Student: The target is a transmembrane protein from Pirellulaceae, possibly just one domain of it: MIPNDYEPLLLNFHDVRLVDGASVIGDDGGGRLELDGDRIFSRDPAGQLPTRFVNSSLQQLRSCIDAHRGYADTVRDDDEGAAATVFADAIRGIDAECFADPENWWAVVVEQTRDGLL

The starting design is a 65-residue minibinder: SLLKKLLYPYKIFLEIAREIIRELRKGEDDKEFKEERREILREIYSAHKDFKKLIKKVEELEAKQ

How does it sit?

Tutor: Its first helix runs along the target's loops around Asp27 to Gly30 and Leu49, then past acidic Glu103, Glu111 and Asp115. Its second helix reaches target Leu117 and Glu7. All structures and binding effects here are computed, not measured.

Student: The first trial changes binder Lys4 to Arg, Arg22 to Met and Arg25 to Tyr. The old residues form salt bridges with target Asp27, Glu103 and Glu111, and Asp115, respectively. True or false: the variant binds less tightly.

Tutor: True, predicted binding is far weaker. No reliable pose emerges, but removing two positive charges opposite an acidic patch is a plausible cause.

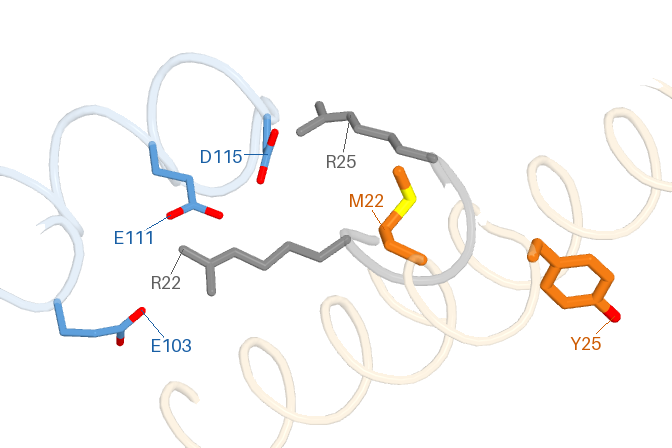
Arg22 to Met and Arg25 to Tyr, overlaid on the earlier pose near target Glu103, Glu111 and Asp115, with old side chains gray, new ones orange and target residues blue. These views use one predicted model apiece and draw its polar contacts as dashes; the text counts only contacts that most of the models share.

Student: Should I prioritize Tyr10 to Lys, Ile21 to Val, Arg22 to Phe and Arg25 to Val? Besides the arginines' bridges, Tyr10 touches target Leu10, and Ile21 touches target Asp115 and Leu117.

Tutor: No, predicted binding falls steeply. The model again finds no convincing placement. The same bridges are removed, though the other edits could also hurt.

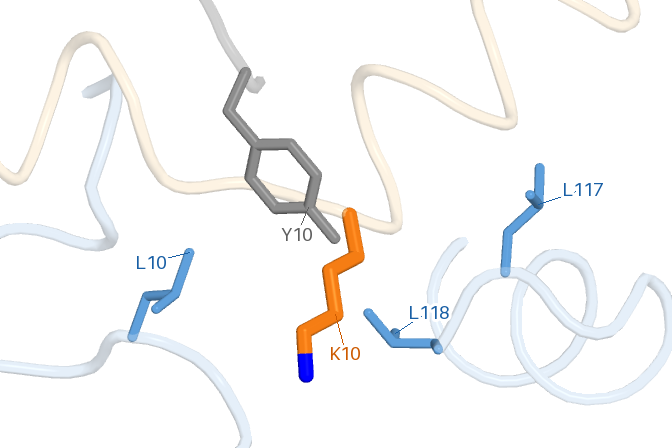
Tyr10 to Lys, overlaid on the earlier pose near target Leu10, Leu117 and Leu118.

Student: Is combining Tyr10 to Phe, Glu19 to Lys, Arg22 to His and His48 to Ala an improvement? Glu19 has no steady partner, while His48 rests on target Leu117 and hydrogen-bonds to its backbone.

Tutor: No, it's predicted to be on par, so the starting design remains the current lead. Phe10 still meets target Leu10, Ala48 meets Leu117, and His22 hydrogen-bonds to Glu111. Position 22 apparently can manage without salt bridges.

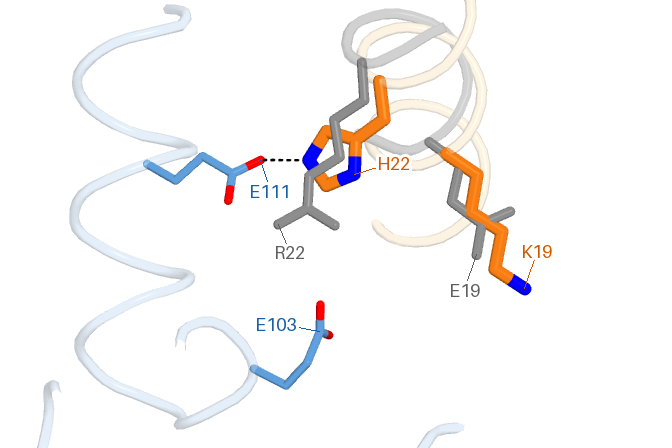
Arg22 to His and Glu19 to Lys, with target Glu103 and Glu111.

Student: I'm planning Lys11 to Leu, Glu19 to Thr and His48 to Ala. Lys11 lies across target Asp28, Gly29, Gly30 and Leu49, hydrogen-bonding to the Asp28 backbone. What happens?

Tutor: Predicted binding decreases sharply. Leu11 keeps only target Gly29 and Leu49. Its hydrocarbon side chain cannot donate that hydrogen bond, which may matter.

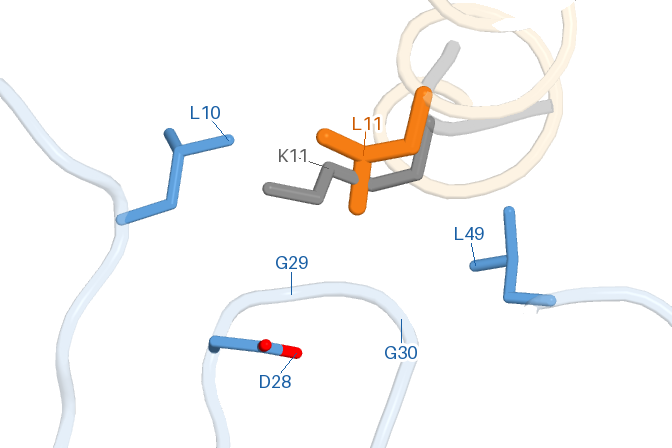
Lys11 to Leu, with target Asp28, Gly29, Gly30 and Leu49.

Student: Could Lys4 to Ser, Lys11 to Leu, Ile12 to Leu and Tyr45 to Gln weaken the interaction? Ile12 touches target Leu49; Tyr45 touches target Leu117 and bonds to the Asp115 backbone.

Tutor: Yes, it likely weakens it greatly. Leu12 keeps its contact and Gln45 the hydrogen bond, so suspicion falls on the lost links to target Asp27 and Asp28.

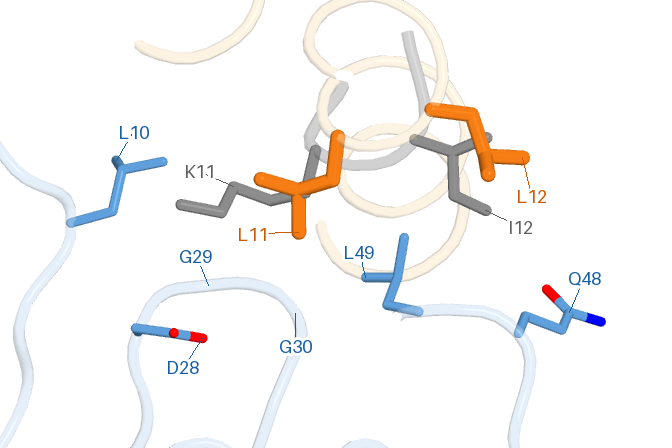
Lys11 to Leu and Ile12 to Leu, with target Asp28, Gly29, Gly30 and Leu49.

Student: Do Lys4 to Ala, Glu15 to Arg and Arg22 to Lys reduce affinity? Glu15 rests on target Pro50 and pairs with target Arg52.

Tutor: Yes, predicted affinity drops substantially. The binder sits differently, and none of the new residues holds a steady contact. Arg15 may be repelled by target Arg52.

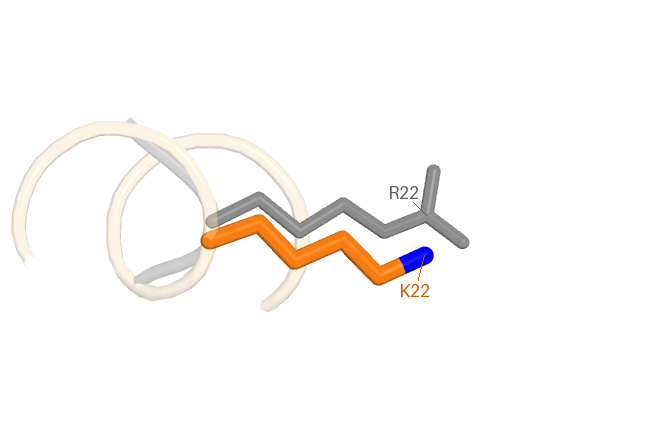
Arg22 to Lys, with the old binder overlaid on the new pose and no target residue close enough to draw.

Student: Take Lys4 to Arg, Lys31 to Pro, Tyr45 to Gln and His48 to Ala. Lys31 is in a loop, without a target partner. True or false: this binds less tightly.

Tutor: False, it's predicted to bind more tightly, and all four edits carry into the current lead. Arg4 bridges target Asp27, Gln45 bonds to the Asp115 backbone, and both Ala48 and binder Ala17 touch target Leu117. Smaller side chains may let Leu117 nestle closer, and proline may stiffen the loop, but no edit is isolated.

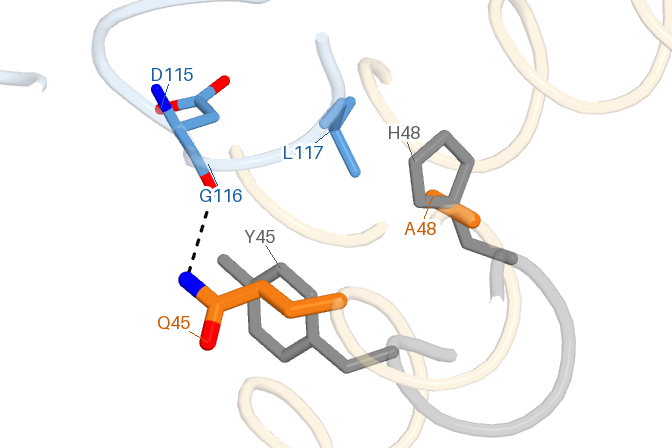
Tyr45 to Gln and His48 to Ala, with target Asp115, Gly116 and Leu117.

Student: Should I prioritize Ala17 to Lys, Ile44 to Lys and Lys52 to Tyr? Ala17 sits against target Leu117, which Ile44 and Lys52 only graze; Lys52 also brushes target Leu118.

Tutor: No, predicted binding falls far below the current lead. There is no dependable pose, but two lysines may crowd that hydrophobic spot.

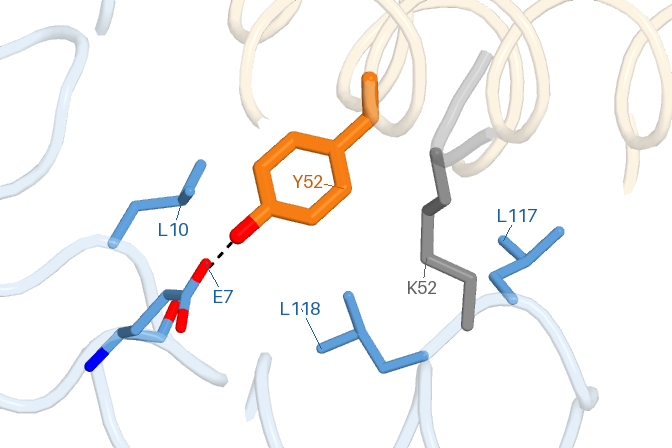
Lys52 to Tyr, with target Glu7, Leu10, Leu117 and Leu118.

Student: Are Leu14 to Asn, Ile44 to Tyr and Glu59 to Arg an improvement? Leu14 skims target Gln112, Leu117 and Leu118, and Glu59 faces the like-charged target Glu7.

Tutor: No, they're a large predicted step backward. Arg59 gains a bridge to target Glu7, but Asn14 loses both leucines and binder Arg18 loses its bond to the target Pro102 backbone. A favorable pairing may be masked by damage elsewhere.

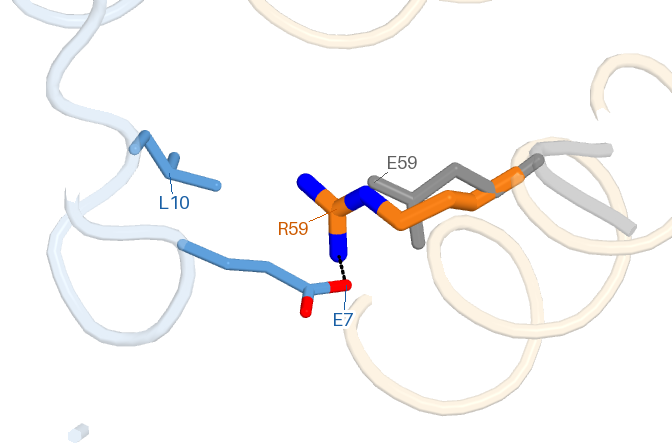
Glu59 to Arg, with target Glu7 and Leu10.

Student: What happens with Tyr8 to Phe, Arg25 to Met and Lys52 to Leu? Tyr8 contacts target Gly30, Asp44, Gln48 and Leu49, hydrogen-bonding to Asp44.

Tutor: Computed binding decreases greatly. Without the hydroxyl, Phe8 keeps only target Gln48 and Leu49, while Met25 and Leu52 have no steady partners. Losing polar links to both target Asp44 and Asp115 probably contributes.

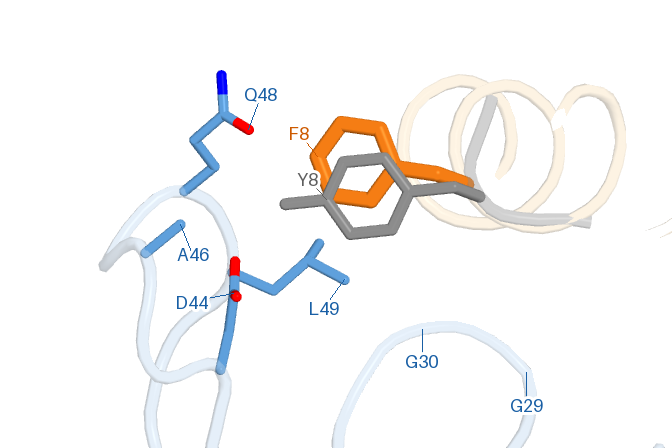
Tyr8 to Phe, with target Gly30, Asp44, Gln48 and Leu49.

Student: Could Leu7 to Ile, Arg25 to Lys, Glu39 to Ala and Lys64 to Ala weaken it? Leu7 touches target Leu10 and Gly29; Glu39 and Lys64 lack target partners.

Tutor: Unlikely; it should stay similar, and the current lead stands. Ile7 keeps both contacts and Lys25 bridges target Asp115, suggesting that either positive side chain serves there.

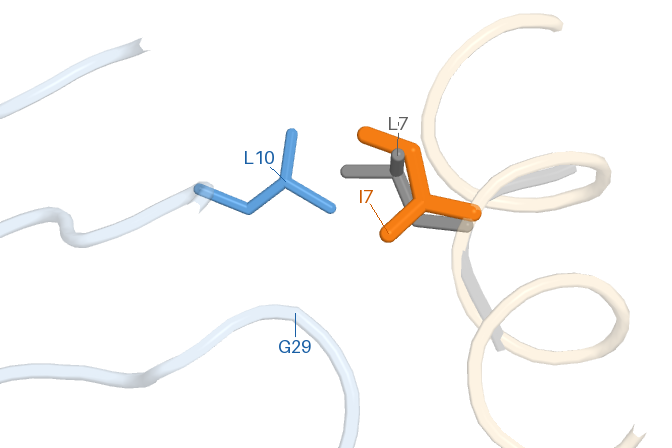
Leu7 to Ile, with target Leu10 and Gly29.

Student: Do Tyr10 to Trp, Leu14 to Glu and Glu15 to Val reduce affinity? Tyr10 still leans on target Leu10, and Glu15 pairs with target Arg52.

Tutor: Yes, considerably in the prediction. Trp10 only brushes its neighbors and Val15 loses the bridge. Glu14 gains a backbone hydrogen bond with target Gln112, but its charge probably suits the nearby leucines poorly.

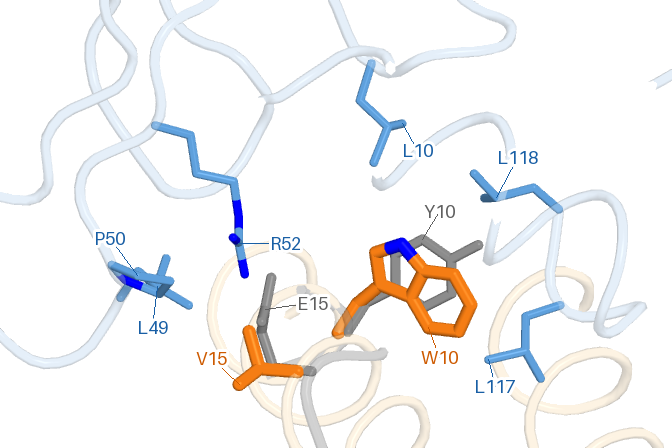
Glu15 to Val and Tyr10 to Trp, with target Leu10, Pro50 and Arg52.

Student: Consider Tyr8 to Ala, Lys11 to Ser, Leu14 to Asn and Ile44 to Val. The first two hold target Asp44 and Asp28. True or false: this binds less tightly.

Tutor: True, much less tightly in the model. Ala8 merely grazes target Gln48, and Ser11 keeps only Leu49. These short side chains seem unable to reach across the loops.

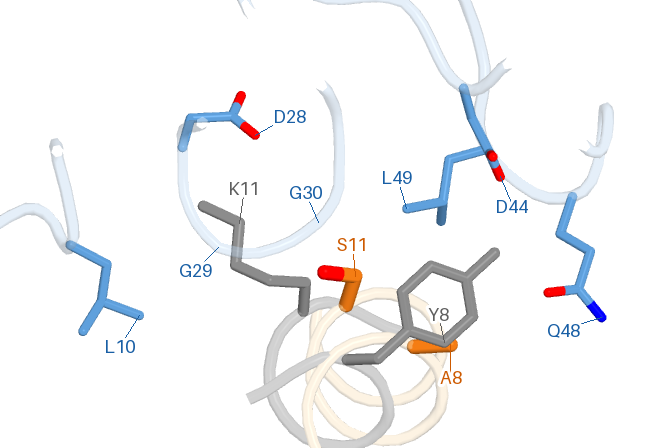
Lys11 to Ser and Tyr8 to Ala, with target Asp28, Asp44, Gln48 and Leu49.

Student: Should I prioritize Arg18 to Tyr, Arg25 to Ser and Lys56 to Gln? Arg18 bridges target Glu103 and Glu111, bonds to the Pro102 backbone and touches Val108. Lys56 bridges target Glu7.

Tutor: No, predicted binding falls heavily. Tyr18 lies against target Val108, Glu111 and Gln112, but all three positions lose their bridges, as does binder Arg22 with target Glu111. The combined loss of charge pairing likely hurts.

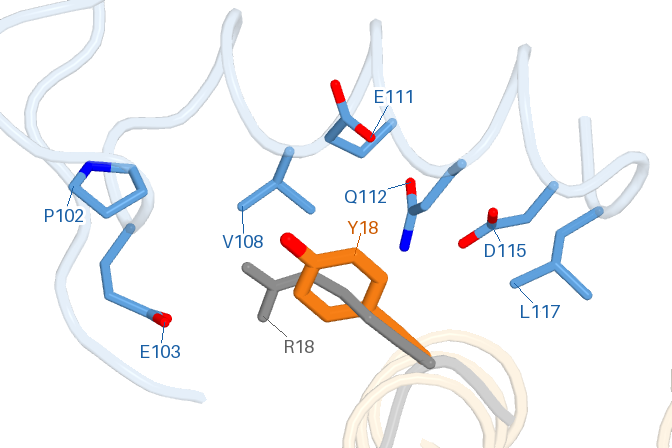
Arg18 to Tyr, with target Glu103, Val108, Glu111 and Gln112.

Student: Are Lys11 to Trp, Ile12 to Ala, Ala17 to Ser and Arg18 to His an improvement? Ile12 and Ala17 cover target Leu49 and Leu117, respectively.

Tutor: No, they're a big predicted setback. Trp11 keeps the bond to target Asp28 and His18 bonds to Glu103, but both leucine contacts fade, and binder Tyr8 loses its bond to target Asp44. The bulky tryptophan may disturb its neighbors.

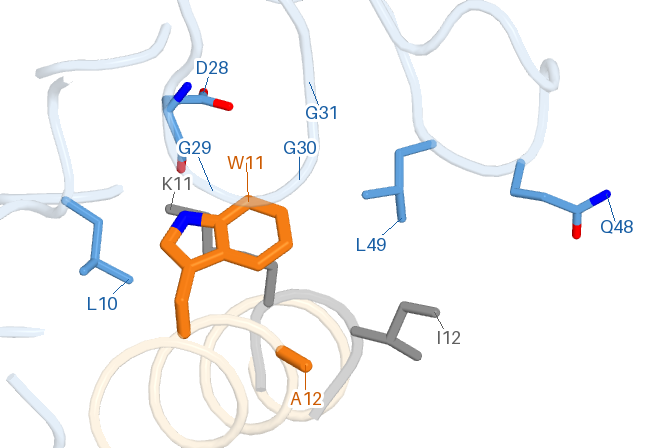
Lys11 to Trp and Ile12 to Ala, with target Asp28, Gly29, Gly30 and Leu49.

Student: I'm planning Lys11 to Arg, Leu14 to Thr and Arg18 to Tyr, where the old residues meet target Asp28, Gln112 and Glu111, respectively. What happens?

Tutor: Modelled binding decreases sharply. Arg11 bonds to the target Leu9 and Asp28 backbones but leaves Leu49, Thr14 makes a backbone bond with target Gln112, and Tyr18 forms no bridges. With hydrogen bonds gained too, the contacts don't clearly explain the drop.

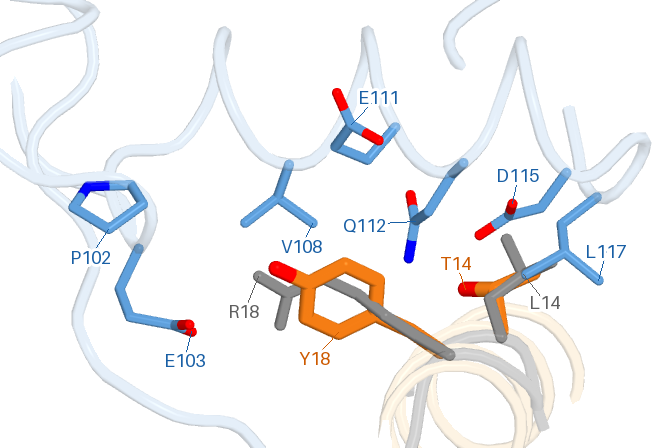
Arg18 to Tyr and Leu14 to Thr, with target Val108, Glu111 and Gln112.

Student: Could Leu7 to Phe, Tyr8 to His, Leu14 to Ile and Arg18 to Ser weaken it? That includes the partners of target Asp44 and Glu103.

Tutor: Unlikely; it should stay similar, leaving the current lead in place. Phe7 retains its contacts, His8 bonds to target Asp44 and the Gly29 backbone, and Ile14 and Ser18 touch target Gln112. Arg18's bridges therefore look dispensable, at least in this combination.

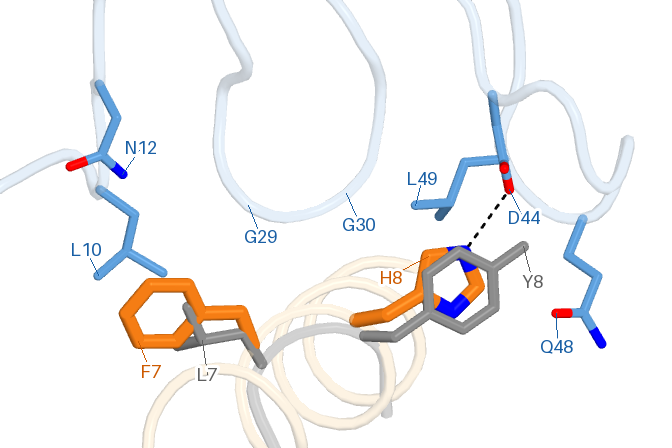
Tyr8 to His and Leu7 to Phe, with target Leu10, Gly29 and Asp44.

Student: Do Arg22 to His, Glu59 to Arg and Lys64 to Ala reduce affinity? Arg22 bridges target Glu103 and Glu111, Glu59 faces target Glu7, and Lys64 has no partner.

Tutor: No, they raise predicted affinity, and all three join the current lead. His22 bonds to target Glu111, Arg59 bridges Glu7, and binder Lys52 bonds to the target Leu117 backbone. Turning repulsion into attraction at 59 is a plausible reason, though it is never tested alone.

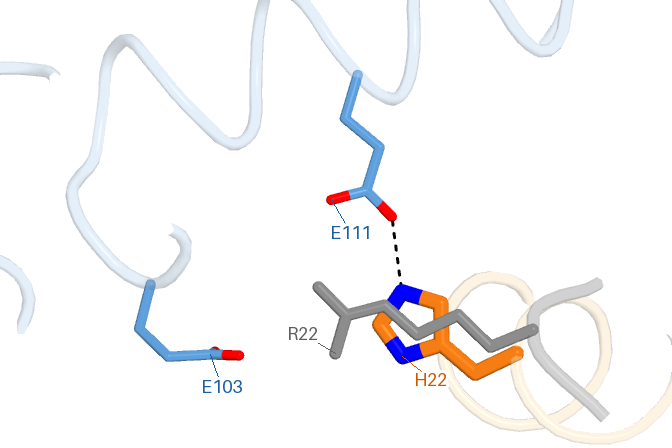
Arg22 to His, with target Glu103 and Glu111.

Student: Take Lys11 to Tyr, Leu41 to Lys, Lys52 to Leu and Arg59 to Thr. Leu41 has no steady partner; the others hold target Asp28, Leu117 and Glu7, respectively. True or false: this binds less tightly.

Tutor: True, predicted binding is far weaker, so the current lead stays. Tyr11 keeps the bond to target Asp28, and Lys41 grazes Asp115. Losing the links to target Leu117 and Glu7 may account for part of the fall.

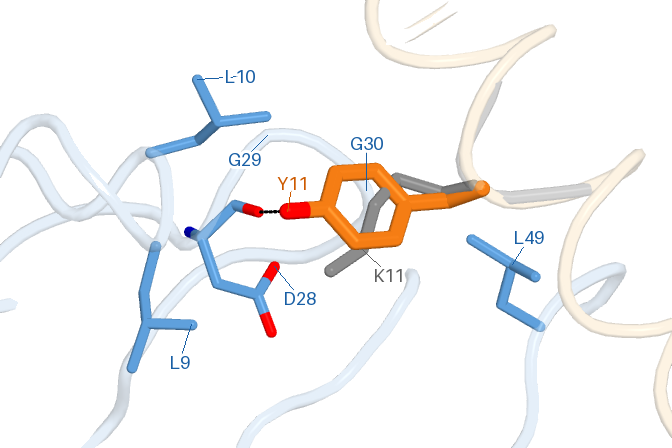
Lys11 to Tyr, with target Leu10, Asp28, Gly29, Gly30 and Leu49.

Student: Which design is best overall?

Tutor: The one carrying Lys4 to Arg, Arg22 to His, Lys31 to Pro, Tyr45 to Gln, His48 to Ala, Glu59 to Arg and Lys64 to Ala. It is predicted to bind far better than the start, with a confidently modelled interface: SLLRKLLYPYKIFLEIAREIIHELRKGEDDPEFKEERREILREIQSAAKDFKKLIKKVRELEAAQ

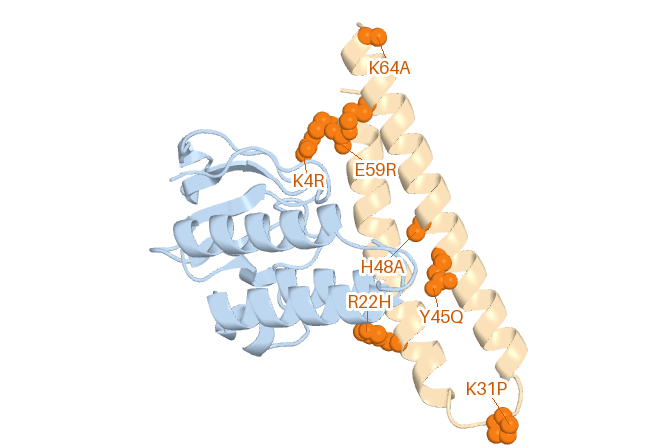
The final complex, with the target pale blue, the binder pale orange and side chains that differ from the start as orange spheres.

Student: What does this target want from a binder?

Tutor: The predictions favor matching its charges: positive side chains at binder positions 4, 25 and 59, facing target Asp27, Asp115 and Glu7, and Glu15 facing target Arg52. They favor Tyr or His at 8 for target Asp44, Lys11 across the Asp28 loop, and His or Arg at 22 for Glu111. Arg18 bridges the acidic patch, though Ser is tolerated in one combination.

Hydrophobic side chains suit binder positions 7, 10, 12, 14 and 21, with small Ala17 and Ala48 near target Leu117, and Gln45 and Lys52 bonding to the target backbone. The predictions discourage replacing Lys11, making position 14 polar, removing the charge at 15, 25 or 52, and crowding target Leu117. Since the edits always come in groups, each preference remains an inference.